Editing a nanobody against an archaeal lipoate–protein ligase

The target is lipoate–protein ligase from Candidatus Bathyarchaeota archaeon, possibly one domain of it: MERSADYKASGGKLVRIRLTEEAGHIRSVRITGDFFLIPEESVGKLEKMLEDTPLREQEIRLLVNRFYSATQAQGAGVTPDDFVKALLATREV

The starting nanobody, numbered sequentially rather than by an antibody scheme: DVQLVESGGGLVHPGGSLRLSCAASGRTASLAIFGWFRQAPGKDREFVAAILVSSGSTYYADSVQGRFTISRDNDKNSVYLQMNSLKPEDTAVYYCAAKRTFSSKGVYGRKIYWGRGTQVTVSS

Predicted starting complex, target first:
């Protein structure tokens, strides 16, 4: 099942999610938007880590927090919570 | 396809000010966010400031909040960093960065375009 969201966080920044879900789990995901995330490969690492994660708030929040601690990624114009909210927004039409 | 060129770096005493400029050229129309990053010797590159093209909203690292101001001019080809109350800890090479908003296919929304950097030295 394909899901998508354009999440507009405070200050007008945009996080776009396109994912496929199977049996309540993320199968694949692409994340784009009006933000920097460095090092440049960090977005791809987050996308990879999200594979097979339940599309549920607690699990998504834990995964995103682990991503930041494991990669020492720095976001500009985006926070960990922005990613969490954008991913969960894909459950809503 | 996008080139960024920084200028305005130099040597300044603590408490002084500098204004950095970044000129963007090439296929700039779809750039969605500009930023400044810096790298001190032996340290990782770190975020300094960013500005959204669409809204003009700005974001700052905690270490520079209240001292640095990012701005864009009306022609939208230049980005500036006003650095006030400079400290020795601000000594670094400063890089201009830009990114597009969306990827229709491939990696367009993820590629960061970097300038070559300009040196800022804050020393007695």

All structures and binding effects here are computed estimates that experiments would have to confirm.

1. Problem: The starting binder is the first template, or running best. What does I33K/S103Q/I112F do across its CDR1 and CDR3? Solution: The calculation strongly disfavors it and finds no reliable pose. Binder I33 lies against target F35 and F36, while binder I112 meets target F36 and E40. Charge or extra bulk may suit this aromatic patch poorly.

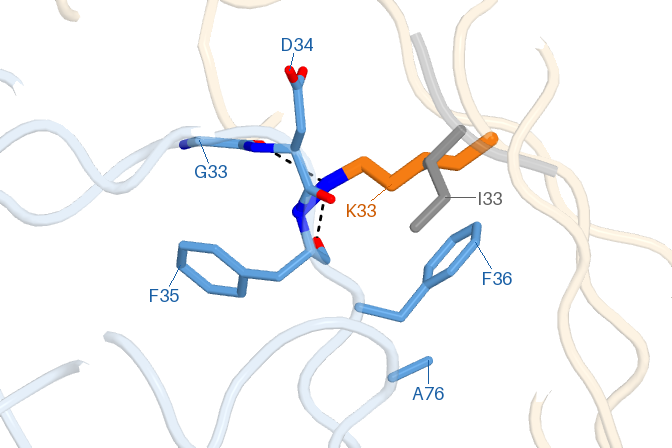
I33K near target F35 and F36, with the old side chain gray, the new one orange and target residues blue. Here and below, any dashes link polar atoms that lie close in one sampled model; the discussion ignores those that don't recur across predictions.

2. Problem: How does S103G/V107D/I112E fare in the binder's CDR3? Solution: It scores far below the template, with no dependable placement. Binder S103 and V107 have no lasting contacts to lose. I112E puts an acid beside target F36 and the acidic E40, plausibly trading packing for repulsion.

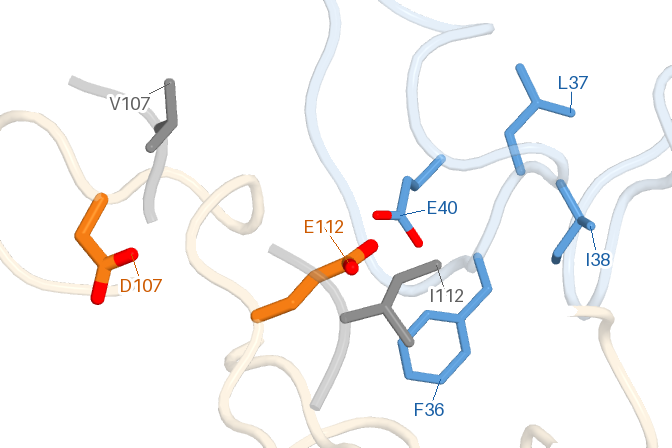
I112E and V107D with target F36, L37, I38 and E40.

3. Problem: What follows from I33L/L52V/V107E, one edit in each binder CDR? Solution: It is predicted to improve binding and becomes the template. Binder L33 keeps target F35 and F36 and adds D34. The smaller binder V52 retains target D34 but gives up K13, and binder E107 only grazes target R30. Binder Y59 gains packing on target K13 and A76 and a hydrogen bond to the target D34 backbone. That closer fit may outweigh the contacts lost by binder A50 and S57.

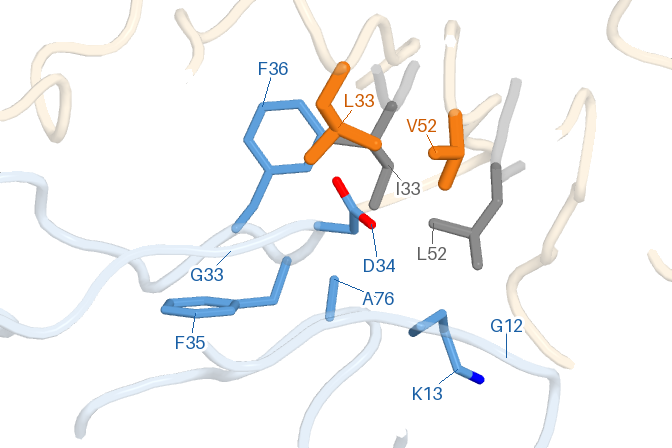
I33L and L52V with target K13, D34, F35 and F36.

4. Problem: What is the effect of binder edits G35L/Y59W/G106S, again spanning the CDRs? Solution: The predicted effect is strongly negative, and the pose is unresolved. Binder Y59 hydrogen-bonds to the backbone of target D34 and A76, which a bulkier ring without the hydroxyl may not reproduce. Leucine could also crowd the spot where binder G35 skims target F36.

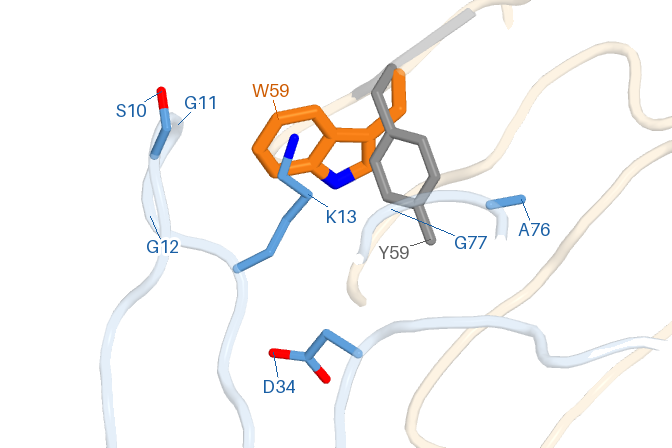
Y59W laid onto the template's pose, near target K13, D34, A76 and G77.

5. Problem: What does A32R/K99M/R110S do in the binder's CDR1 and CDR3? Solution: It is predicted to be neutral, so the template stays. Binder M99 still packs against target F36 but lacks lysine's hydrogen bonds to the backbone of target G33 and F35. Binder S110 trades a salt bridge with target E47 for contact with target V43, and position 32 stays unengaged. Those polar links appear dispensable in this combination.

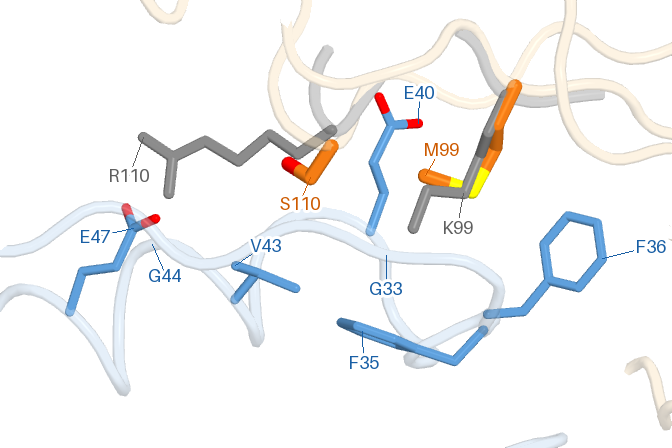
R110S and K99M with target G33, F35, F36, V43 and E47.

6. Problem: How does the binder's CDR3 respond to K99L/Y108I/R110K? Solution: It is predicted to impair binding severely, leaving no credible pose. Binder Y108 rests on target R30 and T32 and hydrogen-bonds to target E47, a bond isoleucine's side chain cannot make. Positions 99 and 110 accepted other edits in candidate 5, so Y108I is a suspect, though branched leucine may also fit worse than methionine.

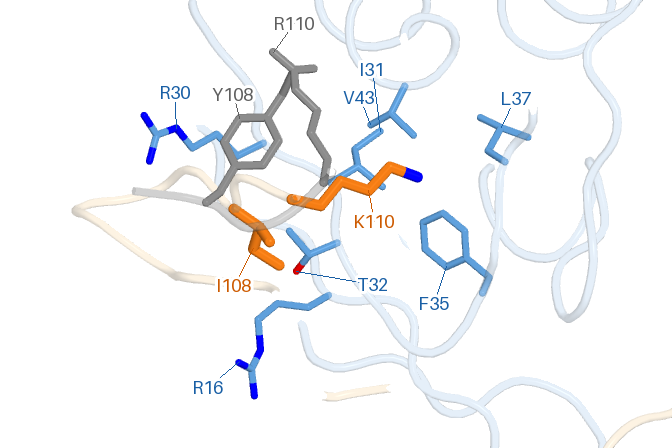
Y108I and R110K laid onto the template's pose, near target R16, R30, T32 and V43.

7. Problem: What happens with F34H/G35F/F102G in the binder's CDR1 and CDR3? Solution: It scores far below the template and cannot be placed reliably. F102G removes a ring that lies on target T32. Binder F34 and G35 only brush target F36, so edits there might instead disturb the nanobody's fold or crowd the interface.

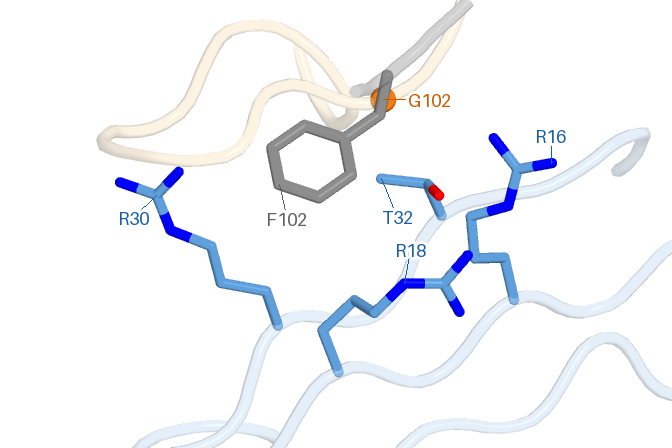
F102G laid onto the template's pose, near target R16, R18, R30 and T32.

8. Problem: What comes of T101V/G106P/G109L in the binder's CDR3? Solution: It is favored by the calculation and is carried forward as the template. None of the old residues holds a steady contact. Binder V101 now packs on target G33 and makes a backbone hydrogen bond to target T32, while binder P106 and L109 graze target R30 and T32, respectively. Binder R110 gains target G44, and binder F102 leaves target T32. Replacing two glycines may stiffen the loop against this strand, but no edit is tested alone.

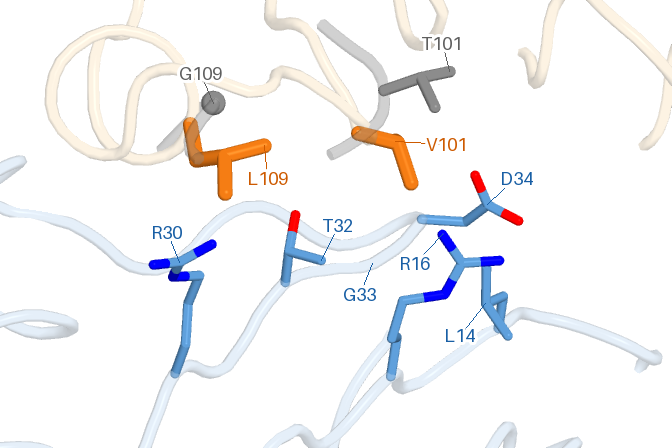
T101V and G109L with target R30, T32, G33 and D34.

9. Problem: And V101I/P106I/E107A, in the same binder loop? Solution: The predicted effect is neutral, and the template is kept. Binder I101 holds target G33 but loses the backbone bond to target T32, while binder I106 packs more fully on target R30. These shifts may cancel. Binder position 107 has no steady partner either way.

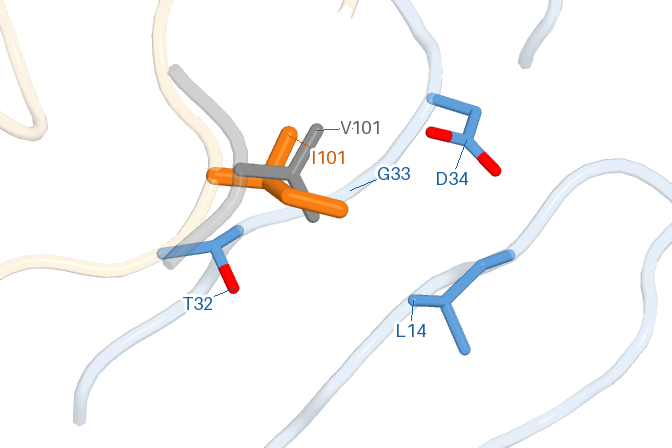
V101I with target L14, T32, G33 and D34.

10. Problem: How does L33M/F34L/V52G fare in the binder's CDR1 and CDR2? Solution: It is predicted to be strongly deleterious. Binder M33 loses target F35, G52 loses target D34, and L34 stays peripheral. Binder Y59 forfeits both backbone hydrogen bonds and its packing on target A76, although binder A50 regains target F36. Side chains at 33 and 52 may help to seat that tyrosine.

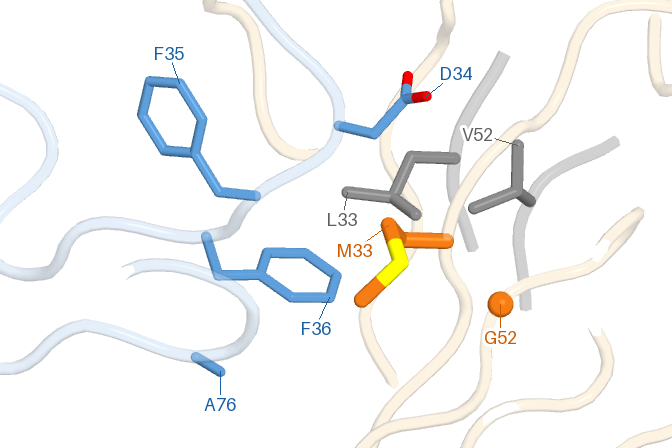
L33M and V52G with target D34, F35, F36 and A76.

11. Problem: What does G35A/V52Y/L109D do across the binder's three CDRs? Solution: It scores far below the template. Yet each edit adds contacts: binder A35 packs on target F36, Y52 reaches target K13 and bonds to the target D34 backbone, and D109 forms a salt bridge with target R30. Binder Y59, however, swaps its bonds to target D34 and A76 for one to target G11. Its displacement, perhaps by the large Y52, may cost more than the additions bring.

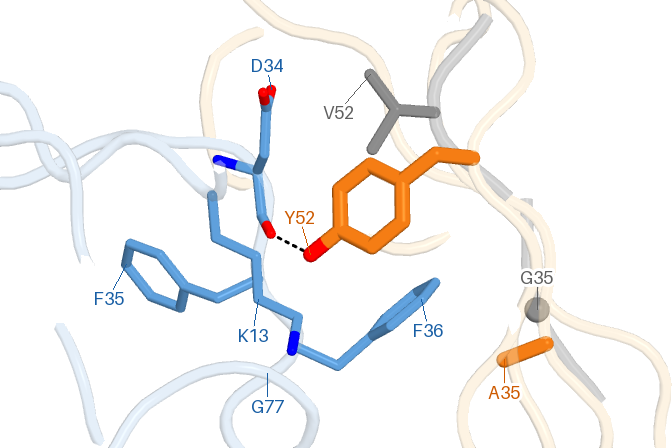
V52Y and G35A with target K13, D34, F35 and F36.

12. Problem: What about G35R/A98V/V101K in the binder's CDR1 and CDR3? Solution: The calculation disfavors it heavily and settles on no pose. Binder G35 and A98 are small residues just touching target F36, and binder V101 sits against target G33. Larger side chains, two of them charged, may not fit.

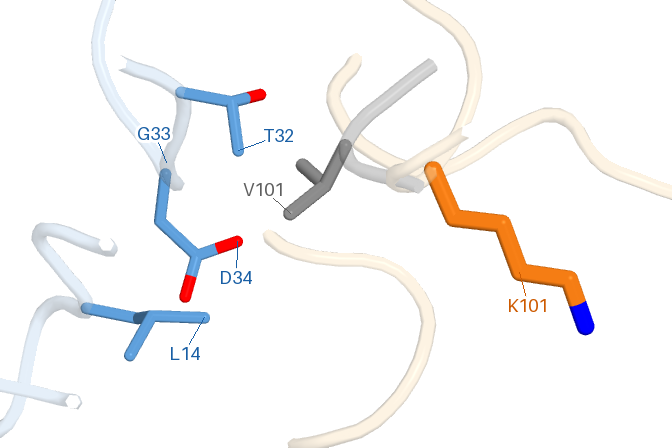
V101K laid onto the template's pose, near target L14, T32, G33 and D34.

13. Problem: What is the result of binder edits L33I/S54R/R100P, one per CDR? Solution: The predicted effect is sharply negative, with no trustworthy pose. Isoleucine at 33 already packed on target F35 and F36 in the starting design, and binder S54 and R100 make little or no contact. The contacts leave this unexplained, though proline could distort CDR3.

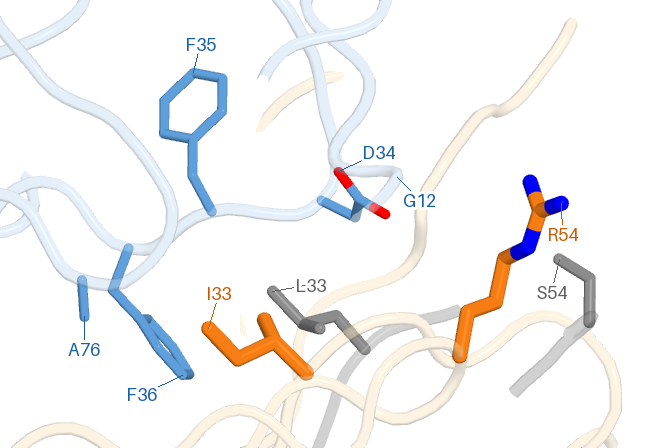
L33I and S54R with target G12, D34, F35 and F36.

14. Problem: How does V52I/V101T/R110Y do in the binder's CDR2 and CDR3? Solution: It scores level with the template, which stays. Binder I52 adds target K13, and T101 exchanges the backbone bond to target T32 for a hydrogen bond to target D34. Binder Y110 packs on target V43 and E47 and hydrogen-bonds to the latter, so a positive charge again seems optional here.

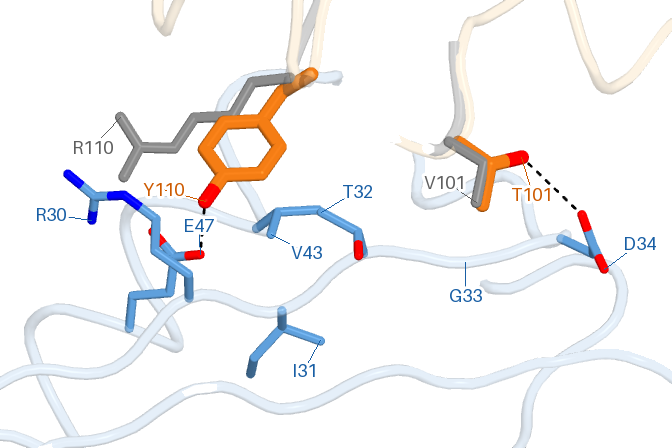
R110Y and V101T with target T32, G33, D34, V43 and E47.

15. Problem: What follows from F34D/G35Q/V101L in the binder's CDR1 and CDR3? Solution: It is predicted to impair binding greatly, and no firm pose emerges. F34D puts a charge at a position that usually faces the nanobody's core, and G35Q adds bulk near target F36. Leucine also lacks the beta-branching of the residues accepted at binder position 101, beside target G33. Any of these could contribute.

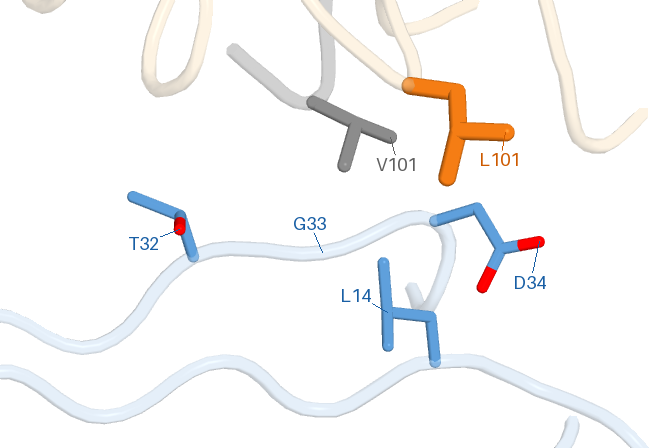
V101L laid onto the template's pose, near target L14, T32, G33 and D34.

16. Problem: What does V52D/Y59L/K99G do in the binder's CDR2 and CDR3? Solution: It is predicted to be highly deleterious, with the pose left uncertain. V52D sets an acid next to target D34, Y59L removes the hydroxyl suited to bonding with the target backbone, and K99G removes a side chain lying on target F36. All three plausibly hurt.

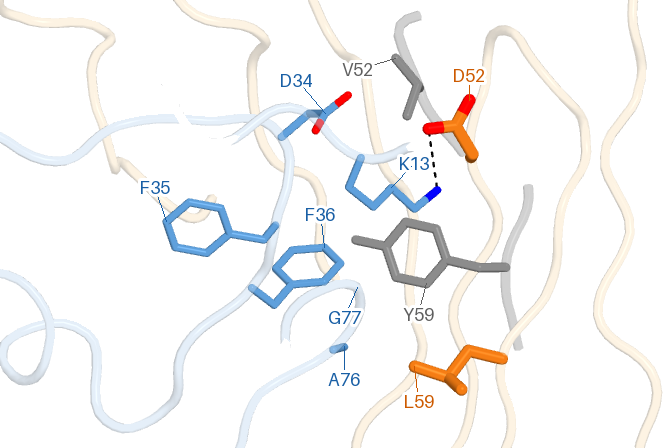
Y59L and V52D with target K13, D34, A76 and G77.

17. Problem: How does L33R/G35S/V52T fare in the binder's CDR1 and CDR2? Solution: It is strongly disfavored by the calculation and yields no convincing pose. Binder L33 covers target D34, F35 and F36, with V52 also on target D34 and G35 at the edge of target F36. Making all three more polar may spoil this packing.

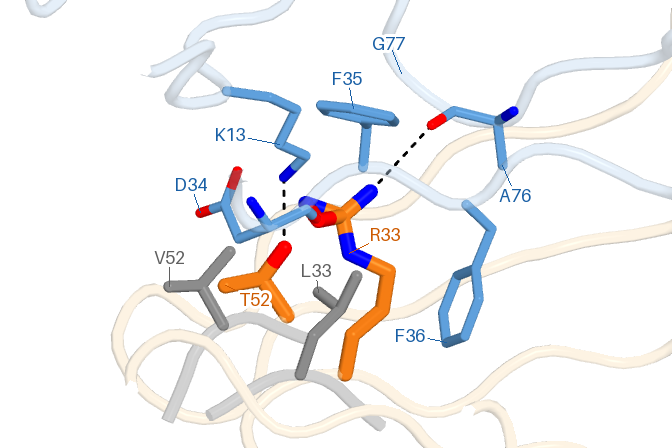
L33R and V52T with target K13, D34, F35 and F36.

The best design is candidate 8, which carries I33L/L52V/T101V/G106P/V107E/G109L. It scores far above the start, with moderate confidence in its predicted interface: DVQLVESGGGLVHPGGSLRLSCAASGRTASLALFGWFRQAPGKDREFVAAIVVSSGSTYYADSVQGRFTISRDNDKNSVYLQMNSLKPEDTAVYYCAAKRVFSSKPEYLRKIYWGRGTQVTVSS

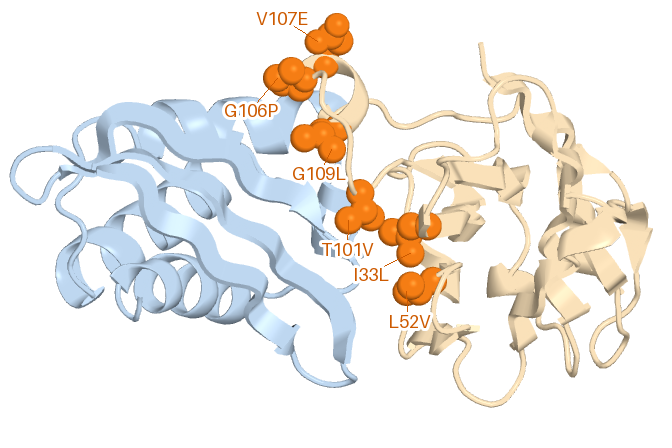
The final complex, with the target pale blue, the binder pale orange and side chains that differ from the start as orange spheres.

Because edits always come in threes, preferences at single positions are inferences. The predictions favor nonpolar cover for target F36 and its neighbors, supplied by binder L33, F37, A97, I112 and the long chain of K99 (or methionine), with binder W114 on target I38. They also favor binder Y59 bonded to the backbone of target D34 and A76, with valine or isoleucine at binder position 52. In CDR3 they favor a beta-branched residue at 101 against target G33, and probably tyrosine at 108, while position 110 accepts arginine, serine or tyrosine.

The predictions argue against charge at binder positions 33 and 112, acid at 52, and new contacts that come at the expense of Y59. Glycine is the safest choice at binder position 35, since every candidate that replaces it scores far below its template.